User: The target is a lipocalin-like domain-containing protein from Bacteroides.

Target sequence: MKTIWKATVCIVAVLLSFSIYSCGDDDDDAVGSRDLLLGTWNGVYYLSQEWEDGEKVSDSKEDFVNGTNRYSIEFKEDGTYVEKDVYNSSGSTNYYHGTWSYSGNKLTLIDTEEDNYTEVWIVTTMTENELVYELREKEKEDGTTYEYYEQHAFTR

Starting binder: MEELESESIPLSVSIFSKSGKLLREASGIAIIPLNPDEVIFVIPYRGGRRLRLRYKEDLDEQTVFAPRGRKYLLKKIDERTFDVYLYR

The two are predicted to dock like this:
């Protein structure tokens, strides 16, 4: 029961962060470091979910390991990044550029090719070989409340 | 939902940057009907992201809005071919 297991893991993680780490909680929100983020990360998956007035209306996932398309992002020491999309179905490769910064558990990406469009991602996992970050956003438009959740997972 | 997918008309969409650089070509776009003259295109884009764009038939060009305050230009090239510019 993967759904039950995932819910159980979330509950355990919340309880552990609440009950055990009172002395070091300020530092426990930090995940990884800027130096650990440097280099190229190969996409494992991207997922996104969308709700309208609390009802899920979209749930999609792109699998970069078992699918035909590939994705990577490189974080450079000079504060720039390069994303690479390889679309094997169409035989094209595209690159996207911007700047990045990392503080605490927040990864800020600025798309310098799209009028400095800015996204702030929350890094939930960063090790030598694993990187996961997510984005949550809520907005209201014309009386409808929209909620969005996105997650990128990488390995190297 | 297999019968709905088998009834979808094959569409071709090209996605361009603001500067006119071709970013992606996609075919076999998923369509979500809203009413007789409106559908939502679900278009693969960047890093696995999907653009969900509300398309109203009978317009050669239309400005479409996406979540998070994004604004895109959708151009109809022919009945089955469209161009999308990431903003205008």
């Amino acid at each position: 029961m993967k759904t039950i297991w995932k819910a159980t893991v979330c509950i355990v993680a919340v309880l552990l962060s609440f009950s055990i780490y009172s002395c070091g909680d300020d530092d426990d929100d930090a995940v990884g470091s800027r130096d650990l983020l440097l280099g190229t990360w190969n996409g494992v998956y991207y997922l996104s979910q969308e709700w309208e007035d609390g009802e899920k209306v979209s749930d999609s996932k792109e699998d970069f390991v078992n699918g035909t398309n590939r994705y990577s992002i490189e974080f450079k020491e000079d504060g720039t990044y390069v994303e690479k999309d390889v679309y094997n179905s169409s035989g094209s490769t595209n690159y996207y550029h911007g700047t990045w910064s990392y503080s605490g558990n927040k990864l800020t990406l600025i798309d310098t090719e799209e009028d400095n469009y800015t996204e702030v991602w929350i890094v939930t996992t960063m090790t030598e070989n694993e990187l996961v970050y997510e984005l949550r956003e809520k907005e209201k438009e014309d009386g409808t409340t929209y909620e969005y959740y996105e997650q990128h997972a990488f390995t190297r | 939902m297999e019968e709905l997918e088998s009834e979808s008309i094959p569409l071709s969409v090209s996605i361009f940057s603001k500067s006119g650089k071709l970013l992606r070509e996609a075919s076999g776009i998923a369509i979500i009907p809203l009413n007789p003259d409106e559908v939502i295109f679900v278009i693969p884009y960047r890093g696995g992201r999907r653009l969900r764009l509300r398309y109203k038939e009978d317009l050669d060009e239309q400005t479409v809005f996406a979540p998070r305050g994004r604004k895109y230009l959708l151009k109809k090239i022919d009945e089955r071919t469209f161009d999308v510019y990431l903003y205008r």

Advisor: Every structure and binding outcome here is a computer prediction, not a measurement.

User: Binder Leu23, on strand 2, grazes target Tyr96. Is there any binding penalty from Leu23Phe?

Advisor: None is predicted, and no bonus either, so the starting design remains the template. Phe23 rests against target Tyr96 and Glu113 and forms backbone hydrogen bonds to Asn94 and Tyr96, which probably need no particular side chain.

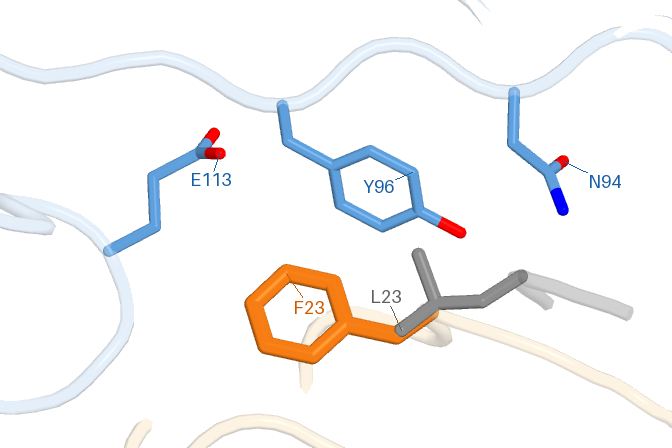
Leu23Phe beside target Asn94, Tyr96 and Glu113, with the old side chain gray, the new one orange and target residues blue. In every panel, a dashed line is a polar contact in that particular model; only those that persist from model to model count as bonds in the text.

User: Binder loop residue Gly48 brushes target Tyr46, Glu62 and Phe64, while Pro67, on strand 5, lies against target Tyr148. How does Gly48Ala with Pro67Met affect binding?

Advisor: Very unfavourably: predicted binding suffers badly, and no reliable complex emerges. The loop may need glycine's flexibility, or methionine may crowd the interface, but the two cannot be separated.

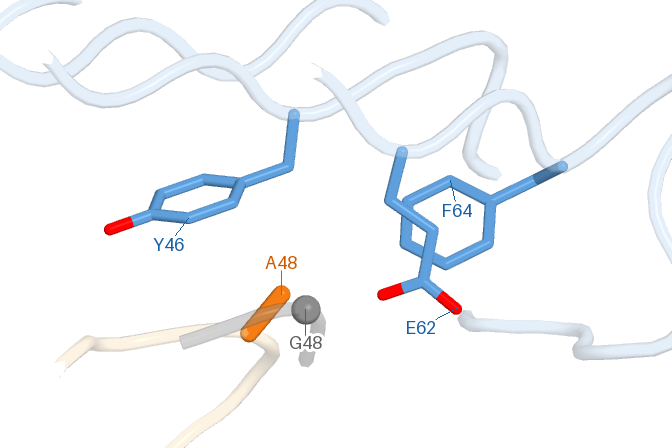
Gly48Ala with target Tyr46, Glu62 and Phe64.

User: Binder Arg46, on strand 3, forms salt bridges with target Glu83 and Asp111 and leans on Tyr96. Does Arg46Leu make the binder less effective?

Advisor: Yes, far less effective in the prediction, with no dependable binding position. Leucine probably leaves those two acids without a positive partner.

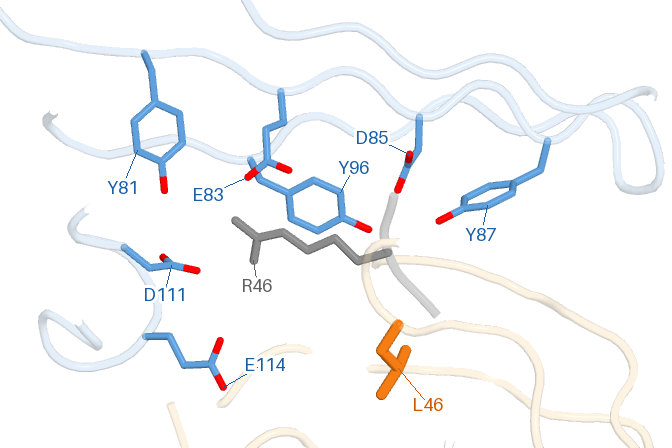
Arg46Leu, overlaid on the template's pose, near target Glu83, Tyr96 and Asp111.

User: Binder Arg52, on strand 4, pairs with target Glu50 and touches Ser58. Does Arg52Leu carry a penalty?

Advisor: No predicted penalty or bonus, and the template stays. The binder shifts and Leu52 only skims those residues, suggesting this salt bridge is dispensable.

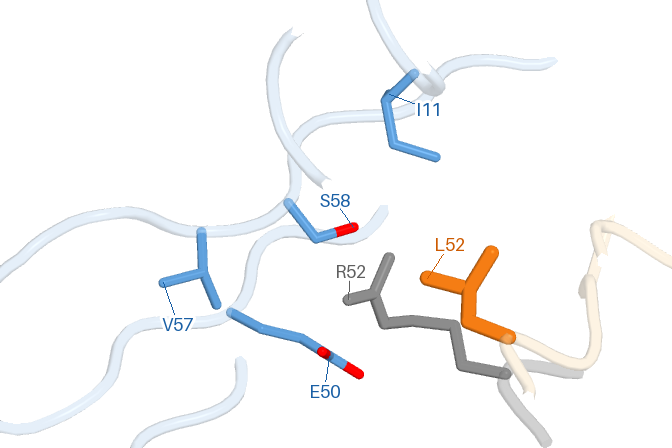
Arg52Leu with target Glu50 and Ser58.

User: Binder Pro67 sits against target Tyr148. Characterise the effect of Pro67Ser.

Advisor: Favourable: predicted binding improves, and this variant becomes the template. Ser67 makes no persistent target contact here, so contacts do not explain the gain. Removing proline may relax the strand.

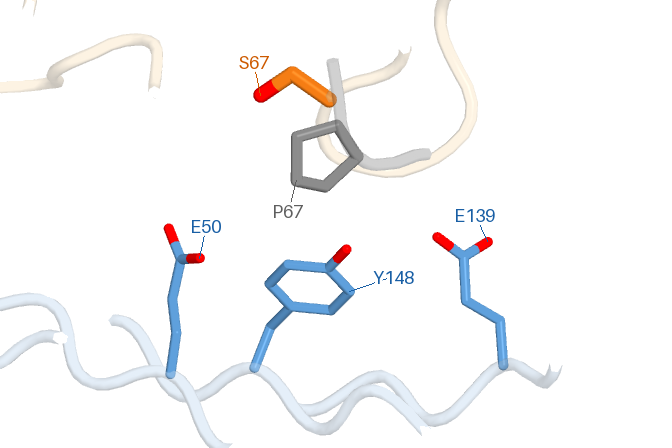
Pro67Ser with target Glu50, Glu139 and Tyr148.

User: Binder Phe65, also on strand 5, has no lasting target contact. Does Phe65Arg render the binder less effective?

Advisor: No, it is predicted to be more effective, and joins Ser67 in the template. Arg65 forms salt bridges with target Glu139 and Glu141, lies against Tyr146 and hydrogen-bonds to Tyr148. A long cation seems to suit this acidic, aromatic patch, although binder Arg52 loses its bridge to target Glu50.

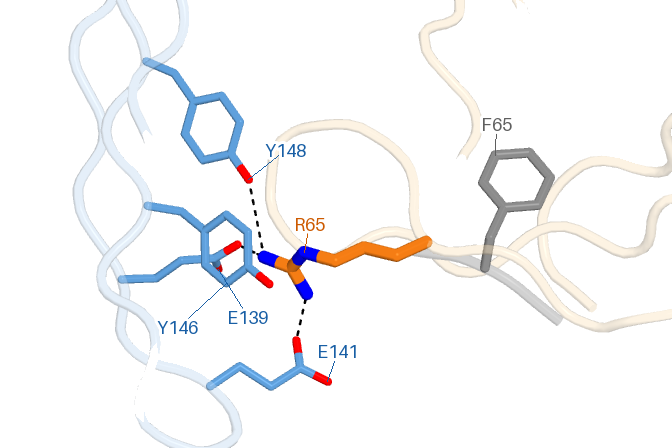
Phe65Arg with target Glu139, Glu141, Tyr146 and Tyr148.

User: In the binder's loops, Leu34 makes no regular target contact, while Arg68 bridges target Glu119 and Glu150 and touches Leu135, Glu137 and Tyr148. Any penalty from Leu34Ile with Arg68His?

Advisor: Yes, a predicted penalty. Ile34 stays out of contact, and His68 keeps only packing with target Tyr148, though binder Arg49 picks up target Glu150. Short, mostly uncharged histidine is the likelier cause, but neither substitution is isolated.

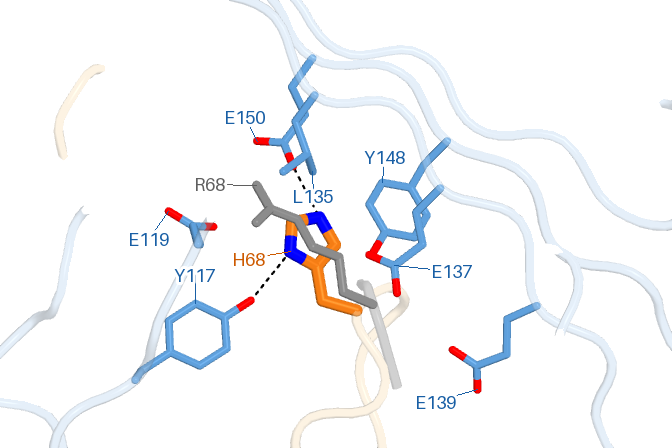
Arg68His with target Glu119, Glu137, Tyr148 and Glu150.

User: Binder Arg50, on strand 4, forms a salt bridge with target Glu62. What does Arg50Ser do to binding?

Advisor: The effect is unfavourable: predicted binding weakens. Ser50 has no stable contact, probably lacking the reach and charge. Other contacts rearrange too, with binder Lys21 losing its bridge to target Glu113.

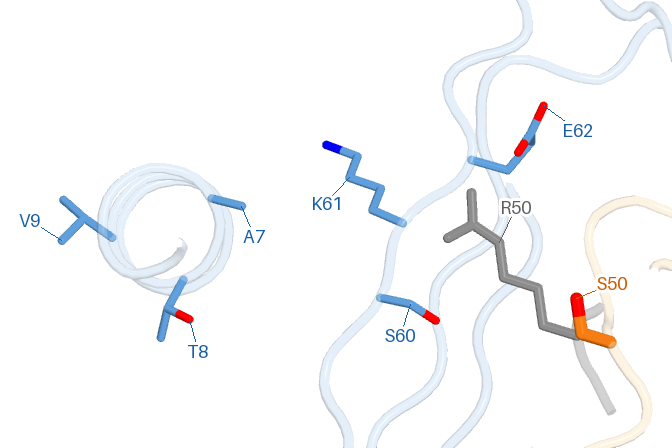
Arg50Ser with target Ser60 and Glu62.

User: Binder Ile29, on strand 2, has no consistent target contact, while Arg46 pairs with target Glu83 and Asp111. Is the binder less effective with Ile29Gly and Arg46Glu?

Advisor: Yes, far less so by prediction, and no trustworthy complex forms. Glu46 would plausibly be repelled by both acids, though glycine could also destabilise its strand.

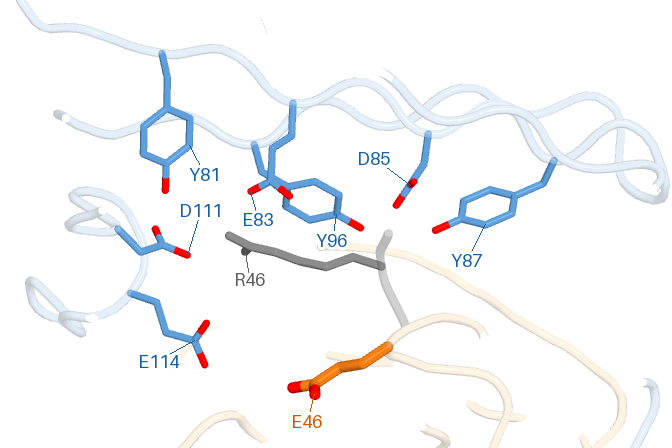
Arg46Glu, superimposed on the template's pose, near target Glu83, Asp85 and Asp111.

User: On binder strand 4, Arg49 lies against target Tyr46 and bridges Glu119. Arg52 touches target Ser58 and hydrogen-bonds to the Val57 backbone. Is there a cost to Arg49Lys with Arg52Leu?

Advisor: Yes, a penalty is predicted. Lys49 keeps target Tyr46 but trades the Glu119 bridge for a hydrogen bond to His152, and Leu52 disengages. Arg52Leu was neutral on the starting template, which casts suspicion on Arg49Lys without proving it responsible.

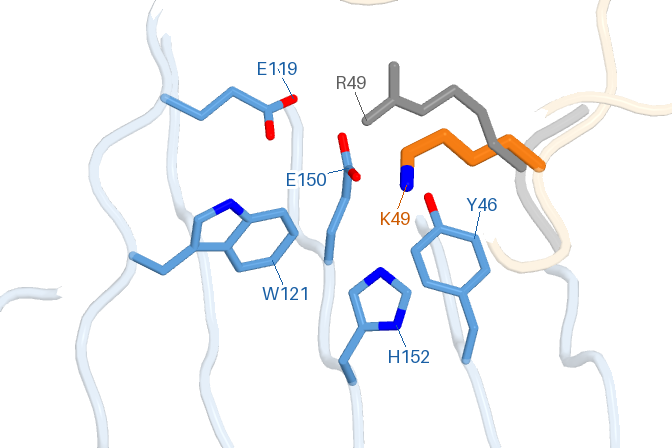
Arg49Lys with target Tyr46, Glu119 and His152.

User: Binder Arg68 bridges target Glu119 and Glu150. How would you characterise Arg68Lys?

Advisor: Neutral: predicted binding is essentially unaltered, and the template keeps arginine. Lys68 loses target Leu135 but preserves both bridges, packing with Glu137 and Tyr148, and the backbone hydrogen bond to Tyr148. Either long cation appears to serve.

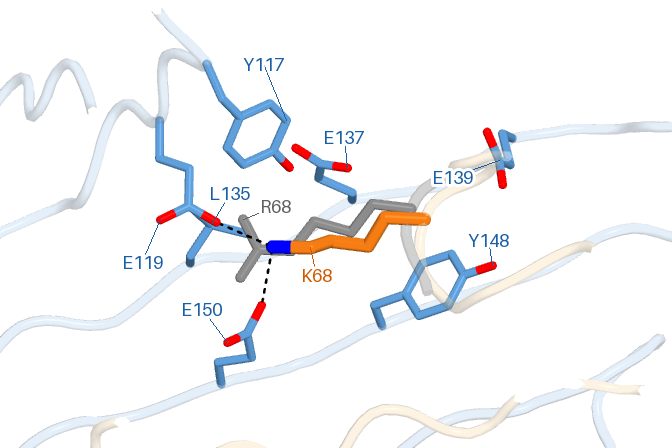
Arg68Lys with target Glu119, Leu135, Tyr148 and Glu150.

User: Binder Arg88, at the C-terminus, has no sustained target contact. Does Arg88Gly reduce effectiveness?

Advisor: No, it is predicted to be about equally effective, and is not kept. Gly88 merely brushes target Asp115, so this position seems to contribute little.

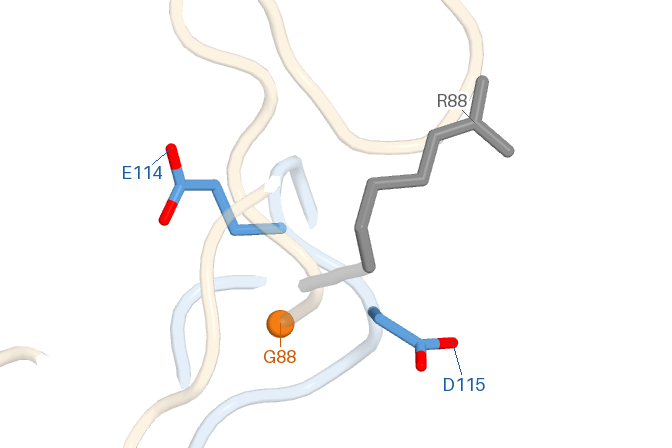
Arg88Gly near target Glu114 and Asp115, with the old binder overlaid on the new pose.

User: Binder Arg46 engages target Glu83, Asp111 and Tyr96. Any penalty from Arg46Met?

Advisor: Yes, a large predicted penalty, with no credible bound arrangement. Methionine is long and flexible but uncharged, suggesting that reach alone cannot satisfy these acids.

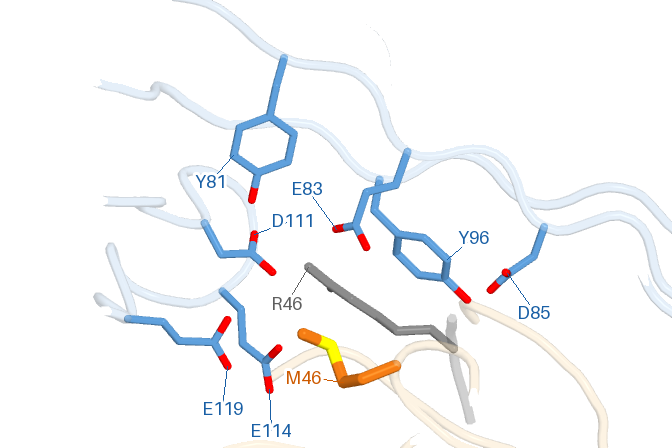
Arg46Met, placed on the template's pose, near target Glu83, Tyr96 and Asp111.

User: Binder Arg46 bridges target Glu83 and Asp111, and Arg68 bridges target Glu119 and Glu150. Characterise Arg46Lys together with Arg68Lys.

Advisor: Favourable: predicted binding improves, and both enter the template. The lysines keep those bridges, and Lys46 adds packing against target Glu83. The binder shifts, its Leu23 gaining contacts with target Tyr96 and Glu113, and its Arg50 a hydrogen bond to target Ser60. Since Arg68Lys alone was neutral, the gain probably comes from Lys46 or the combination.

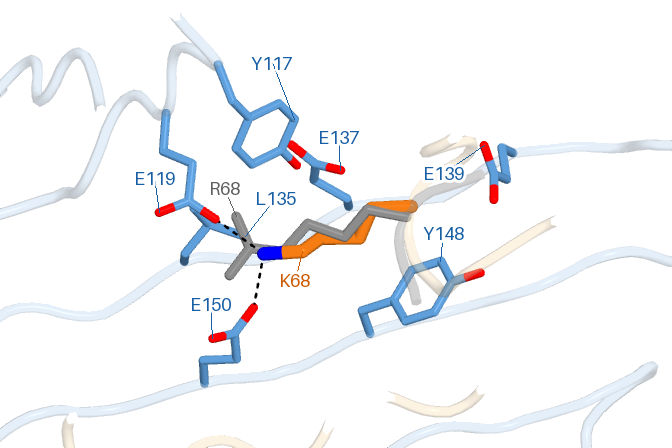
Arg68Lys with target Glu119, Glu137, Tyr148 and Glu150.

User: Binder Arg24, on strand 2, lies against target Tyr87 and hydrogen-bonds to it. Does Arg24Leu leave the binder less effective?

Advisor: Yes, less effective in the prediction. Leu24 keeps the packing but loses the hydrogen bond. The binder shifts, and its Leu23 loses contacts with target Asn94 and Glu113, so arginine may help hold this strand in place.

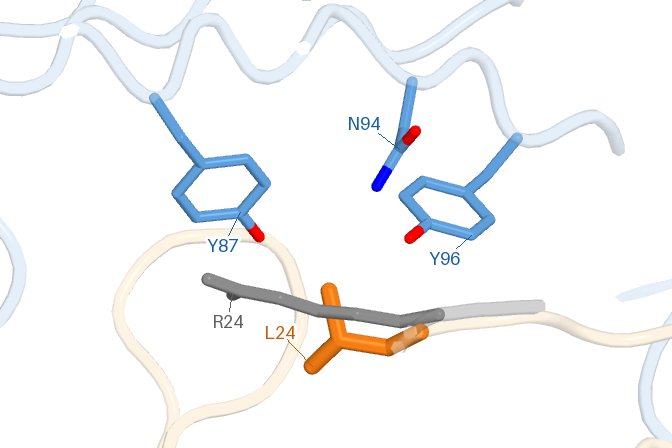
Arg24Leu near target Tyr87, Asn94 and Tyr96, with the old binder superimposed on the new pose.

User: Which design is best overall, and what does this target want?

Advisor: The best carries Arg46Lys, Phe65Arg, Pro67Ser and Arg68Lys. It is predicted to bind far better than the start, with a confidently modelled interface.

Final binder: MEELESESIPLSVSIFSKSGKLLREASGIAIIPLNPDEVIFVIPYKGGRRLRLRYKEDLDEQTVRASKGRKYLLKKIDERTFDVYLYR

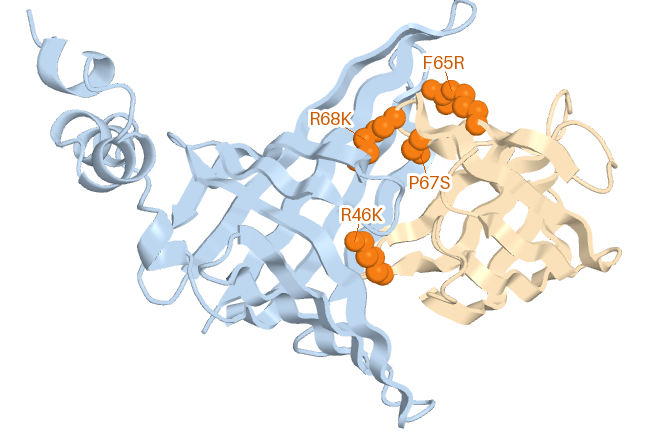
The final complex, with the target pale blue, the binder pale orange and the changed side chains as orange spheres.

The predictions favour long, positive side chains facing this acidic, tyrosine-rich sheet. Binder position 46 appears especially sensitive, needing lysine or arginine for target Glu83 and Asp111. Position 65 favours arginine for target Glu139 and Glu141, and position 68 takes either cation for target Glu119 and Glu150.

They also favour serine over proline at binder position 67 and keeping Arg24 and Arg50, with weaker evidence for Arg49 and Gly48. Binder positions 23, 52 and 88 tolerate the single substitutions tried. Above all, they argue against uncharged or acidic residues at 46, and against short or hydrophobic replacements that give up the polar contacts at 24, 50 and probably 68.